Antibody variants against isomaltosyltransferase

The target is isomaltosyltransferase (ctsY) from Sporosarcina globispora, and the sequence used here may be a single domain of it. The site is made mostly of loops, with a few residues from strands.

Target sequence: VEYEAEFGVQSGVSTNTNHAGYTGTGFVDGFETLGDNVAFDVSVKAAGTYTMKVRYSSGAGNGSRAIYVNNTKVTDLALPQTTSWDTWGTATFSVSLSTGLNTVKVSYDGTSSLGINFDNIAIV

Starting antibody Fv: VH: QVQLQESGPGLVKPSETLSLTCTVSGFSITSYYVHWVRQAPGKGLEWLGVIYTTGQTDYNTPFTSRLTISVDTSKNQFSLKLSSVTAADTAVYYCARQWHGKSYGPFDYWGQGTLVTVSS VL: EIVLTQSPDFQSVTPKEKVTITCRASQSIGSELHWYQQKPDQSPKLLIKRASQSISGIPSRFSGSGSGTDFTLTINSLEAEDAATYYCHQSLRRPLTFGQGTKLEIK

The prefixes H: and L: mark the binder's heavy and light chains, target residues have no prefix, and numbering is sequential along each chain. The starting design covers a surface that includes N18, H19, A60, W85 and L114, along with the acidic D29, E32 and D86. All structures and outcomes here are computed predictions, not measurements.

1. The first design combines H:H100L in CDR-H3 with L:E32S in CDR-L1. H:H100 rests against L114 and shares a backbone hydrogen bond with G115, while L:E32 has no consistent target contact. This variant will presumably bind far more weakly than the starting design, which is kept. It cannot be placed reliably on the target, and the effects of losing a ring and a negative charge cannot be separated.

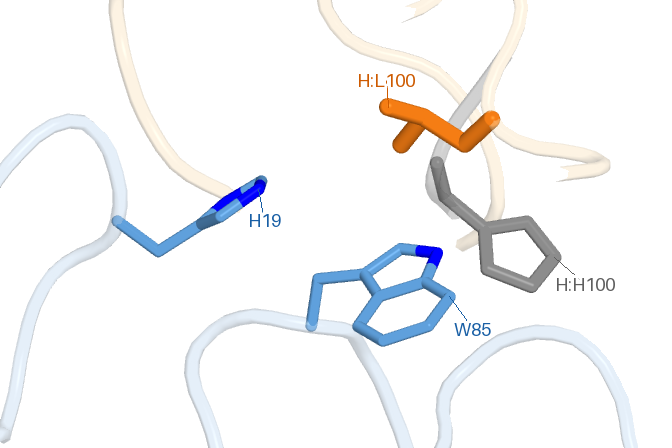
H:H100L near H19 and W85, with the earlier binder overlaid on the new pose, the old side chain gray, the new one orange and target residues blue. These views use one predicted model apiece and draw its polar contacts as dashes; the text counts only contacts that most of the models share.

2. L:E32N alone swaps that same acid, which has no regular partner on the target, for a neutral amide. In this model, it appears to leave the binder much worse at binding, so the starting design stays. No dependable binding position emerges. The charge may matter, though direct contacts do not explain why.

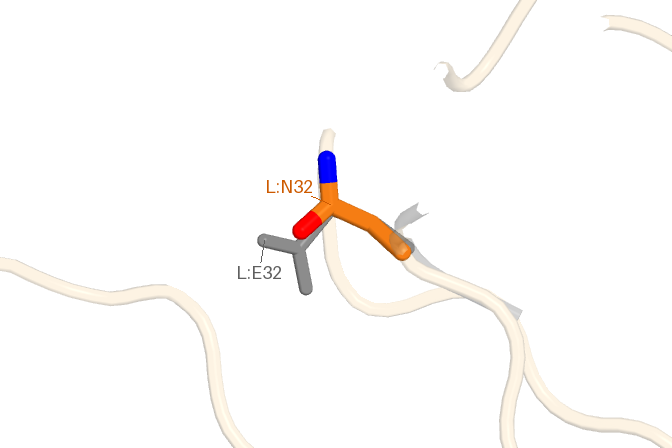
L:E32N, with the earlier binder overlaid and no target residue drawn.

3. H:Y52W in CDR-H2 comes with L:E32D. H:Y52 lies against A60 and W85 and hydrogen-bonds to W85, whereas L:E32 lacks a steady contact. The pair may render the binder more potent than the starting design, and both replacements are carried forward. H:W52 keeps both neighbours without the hydrogen bond, and L:D32 still has no partner. Elsewhere, H:T53 adds a backbone hydrogen bond with A60, H:K102 reaches target E32, and H:Y104 leaves H19. The broader ring or the shorter acid could be responsible.

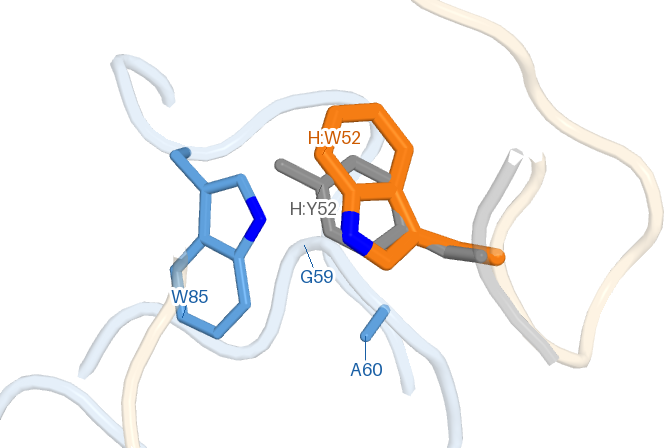
H:Y52W with G59, A60 and W85.

4. H:W52Y restores tyrosine beside A60 and W85, while L:K49G removes a framework side chain with no lasting target contact. When these are introduced, the predicted complex is far weaker than that of the best design so far, and neither is kept. Its arrangement is uncertain. Since tyrosine supports a defined interface in the starting design, suspicion falls on glycine loosening the framework, but that change is not tested alone.

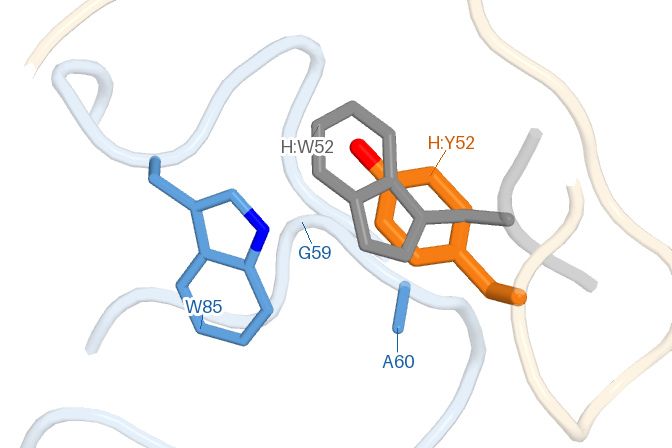
H:W52Y with G59, A60 and W85.

5. H:W52L puts a branched aliphatic side chain in place of the ring that meets A60 and W85. What this does to predicted binding is weaken it sharply, so tryptophan stays. The binder has no reliable placement, perhaps because leucine cannot offer the broad, flat face of an aromatic ring.

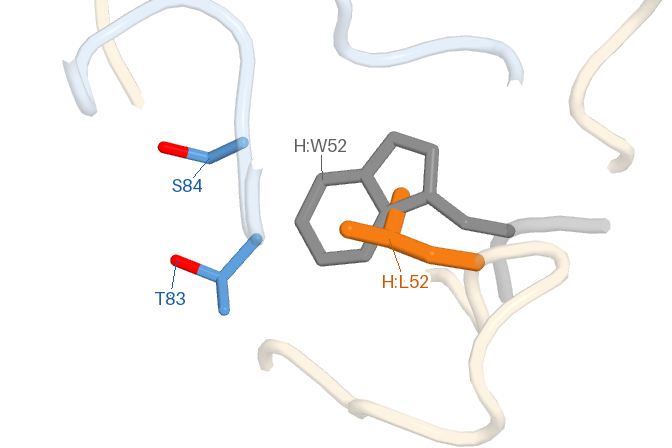
H:W52L near T83 and S84, with the earlier binder overlaid.

6. H:W52Y is now paired with L:R93F in CDR-L3. The outgoing tryptophan touches A60 and W85, and the arginine touches N18. This variant will presumably bind much more weakly than the best design so far, and it is set aside. Its contacts are too uncertain to read. The smaller ring, the loss of arginine's long polar side chain, or both may contribute.

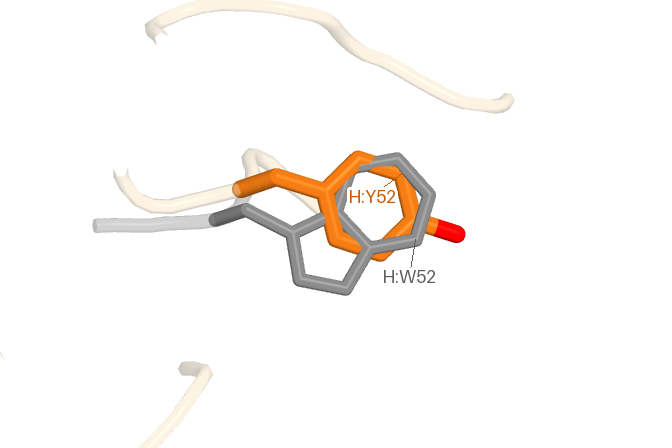
H:W52Y, with the earlier binder overlaid and no target residue drawn.

7. H:T54Q lengthens a CDR-H2 residue that touches G61 and Q81 and hydrogen-bonds to Q81. In this model, it appears to leave the binder better at binding, and it joins the best design so far. H:Q54 lies along G61 and N62 and forms a backbone hydrogen bond with A60, while H:T53 loses its equivalent bond. H:W99 gains a hydrogen bond to the backbone of target E32, although salt bridges to D29 and D86 disappear. Glutamine's longer reach may suit this polar loop.

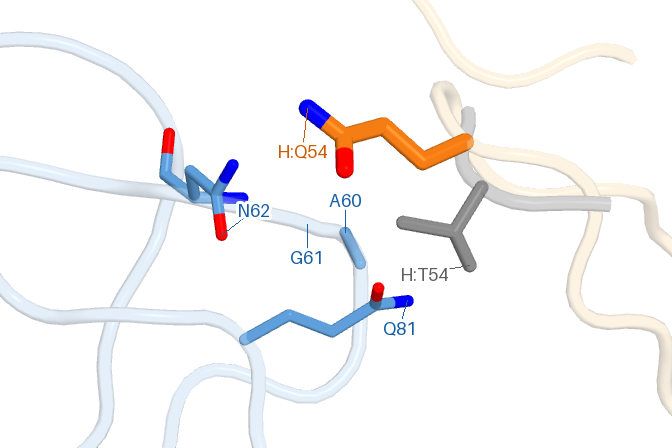
H:T54Q with A60, G61, N62 and Q81.

8. H:Q56N and H:K102Y change two heavy-chain loops. H:Q56 hydrogen-bonds to Q81 and the backbones of T82 and T83, and H:K102 lies across D29, G30 and E32. The prediction is that the pair probably renders the binder less potent than the best design so far, so neither is kept. H:N56 holds Q81 but trades T82 and T83 for the G59 backbone. H:Y102 keeps lysine's neighbours and adds a hydrogen bond to E32. Shortening H:Q56 may cost more than the ring offers, though the two effects are entangled.

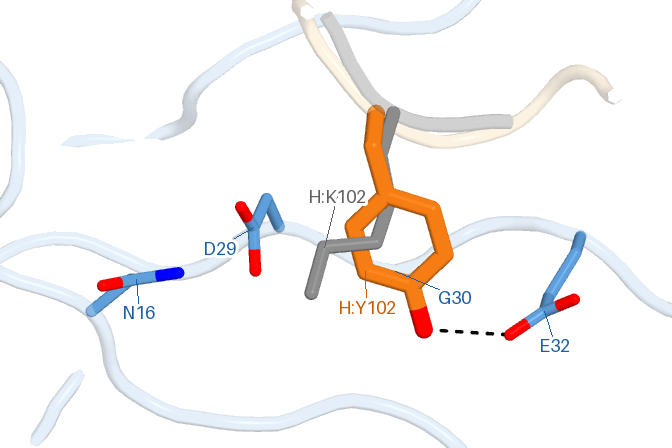
H:K102Y with target N16, D29, G30 and E32.

9. H:H100Y and L:L92Y put a tyrosine in each CDR3. H:H100 touches L114 and hydrogen-bonds to Y108 and the backbones of L114 and G115. L:L92 rests on N18 and bonds to it through its own backbone. When both are introduced, the modelled complex is tighter, making this the best design so far. H:Y100 covers S113 and L114 while keeping the bonds to Y108 and G115, and L:Y92 keeps N18 and adds a hydrogen bond to T17. Tyrosine's combination of ring and hydroxyl could help at either position.

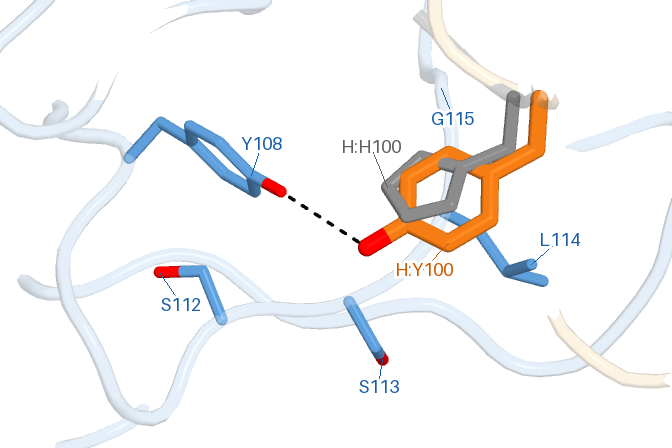
H:H100Y with Y108, S113, L114 and G115.

10. H:W52F shrinks the ring that sits against A60 and W85. What this does to predicted binding is leave it about as it is, and tryptophan is retained. H:F52 touches the same two residues. Set beside the leucine result, this suggests that an aromatic face matters more here than ring size.

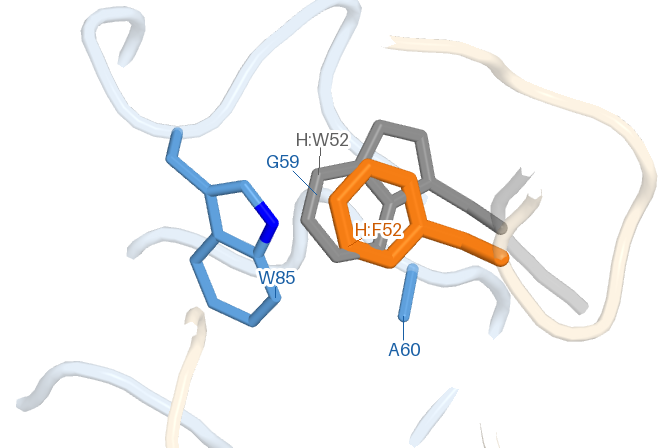
H:W52F with G59, A60 and W85.

11. H:K102D shortens the side chain now touching G30 and E32 and reverses its charge. This variant will presumably bind far more weakly than the best design so far, and it is dropped. No trustworthy arrangement is found. A plausible cause is repulsion between aspartate and the target's D29 and E32.

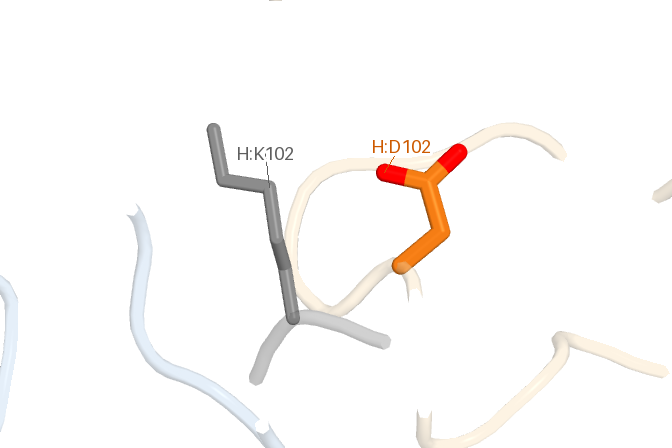
H:K102D, with the earlier binder overlaid and no target residue drawn.

12. H:K102W replaces the same lysine, beside G30 and E32, with a large ring. In this model, it appears to leave the binder better at binding, and it is carried forward. H:W102 spreads over S14, D29, G30 and E32 and hydrogen-bonds to E32. H:W99 also bonds to E32 and L:D32 to N16, while the L:R50 salt bridge to E32 and the H:Y100 bond to G115 are lost. Broad coverage with a hydrogen-bond donor seems to serve this patch better than positive charge.

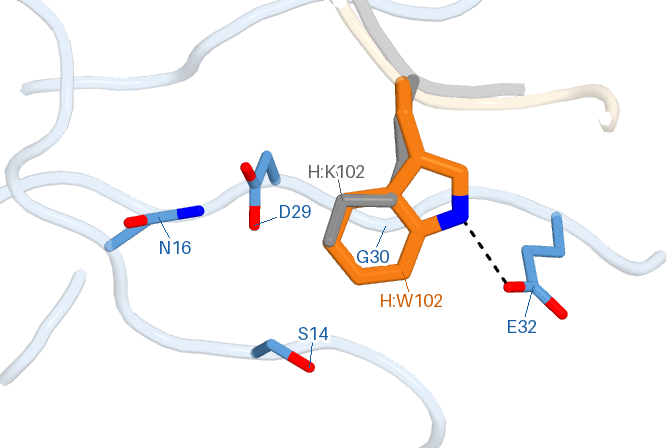
H:K102W with target S14, N16, D29, G30 and E32.

13. H:T53L makes a CDR-H2 position hydrophobic where threonine hydrogen-bonds to the A60 backbone. It may render the binder about equally potent in the prediction, so the best design so far is unchanged. H:L53 keeps the backbone-to-backbone bond and leans on A60 and L114. This packing may offset the lost hydroxyl and the contacts lost elsewhere with S14, T17 and E32.

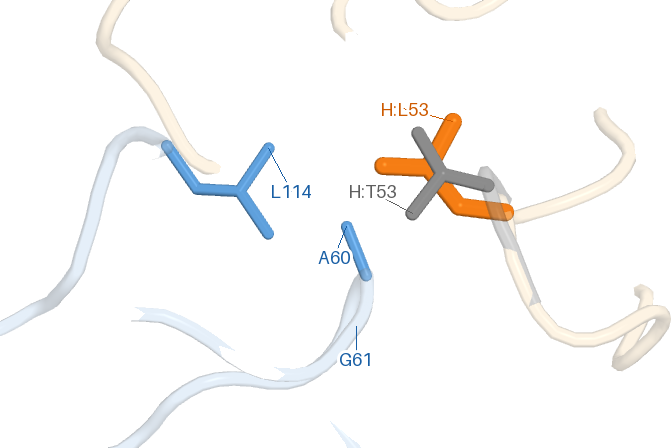
H:T53L with A60, G61 and L114.

14. L:R50Q neutralizes a CDR-L2 arginine that now only grazes S14. When it is introduced, the computed complex is weaker than that of the best design so far, so arginine stays. L:Q50 has no consistent contact, and H:W102 loses S14. Arginine may help position that tryptophan or complement the acidic surface, but its slight contact does not explain the result.

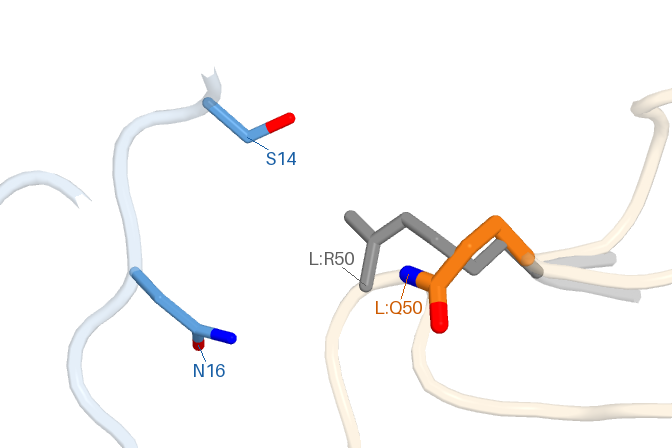
L:R50Q with S14 and N16.

The best design overall is design 12, which carries H:Y52W, H:T54Q, H:H100Y, H:K102W, L:E32D and L:L92Y. It is predicted to bind far better than the starting design, and its interface is modelled with confidence.

Final sequence: VH: QVQLQESGPGLVKPSETLSLTCTVSGFSITSYYVHWVRQAPGKGLEWLGVIWTQGQTDYNTPFTSRLTISVDTSKNQFSLKLSSVTAADTAVYYCARQWYGWSYGPFDYWGQGTLVTVSS VL: EIVLTQSPDFQSVTPKEKVTITCRASQSIGSDLHWYQQKPDQSPKLLIKRASQSISGIPSRFSGSGSGTDFTLTINSLEAEDAATYYCHQSYRRPLTFGQGTKLEIK

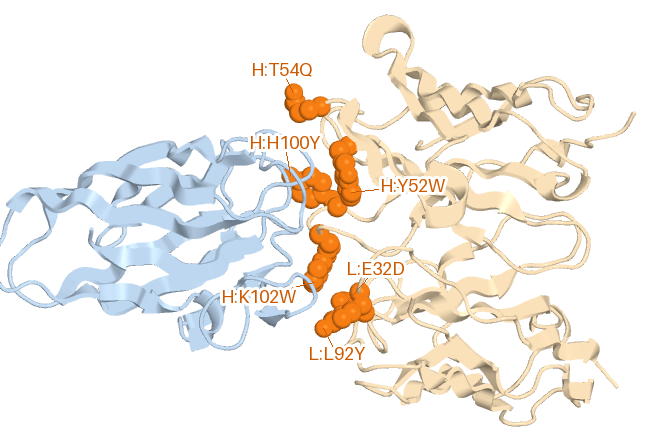
The whole final complex, with the target pale blue, the binder pale orange and side chains that differ from the start as orange spheres.

Against this target, the predictions favor aromatic surfaces supported by hydrogen bonds. Single replacements point to tryptophan or phenylalanine at H:52 against A60 and W85, glutamine at H:54 beside G61, and tryptophan at H:102 across D29, G30 and E32. Tyrosines at H:100, by Y108 and L114, and at L:92, by T17 and N18, are favored as a pair, and H:53 accepts threonine or leucine. The predictions also favor keeping an acid at L:32 and arginine at L:50, despite their modest contacts. They argue against leucine at H:52, aspartate at H:102, and neutral amides at L:32 or L:50.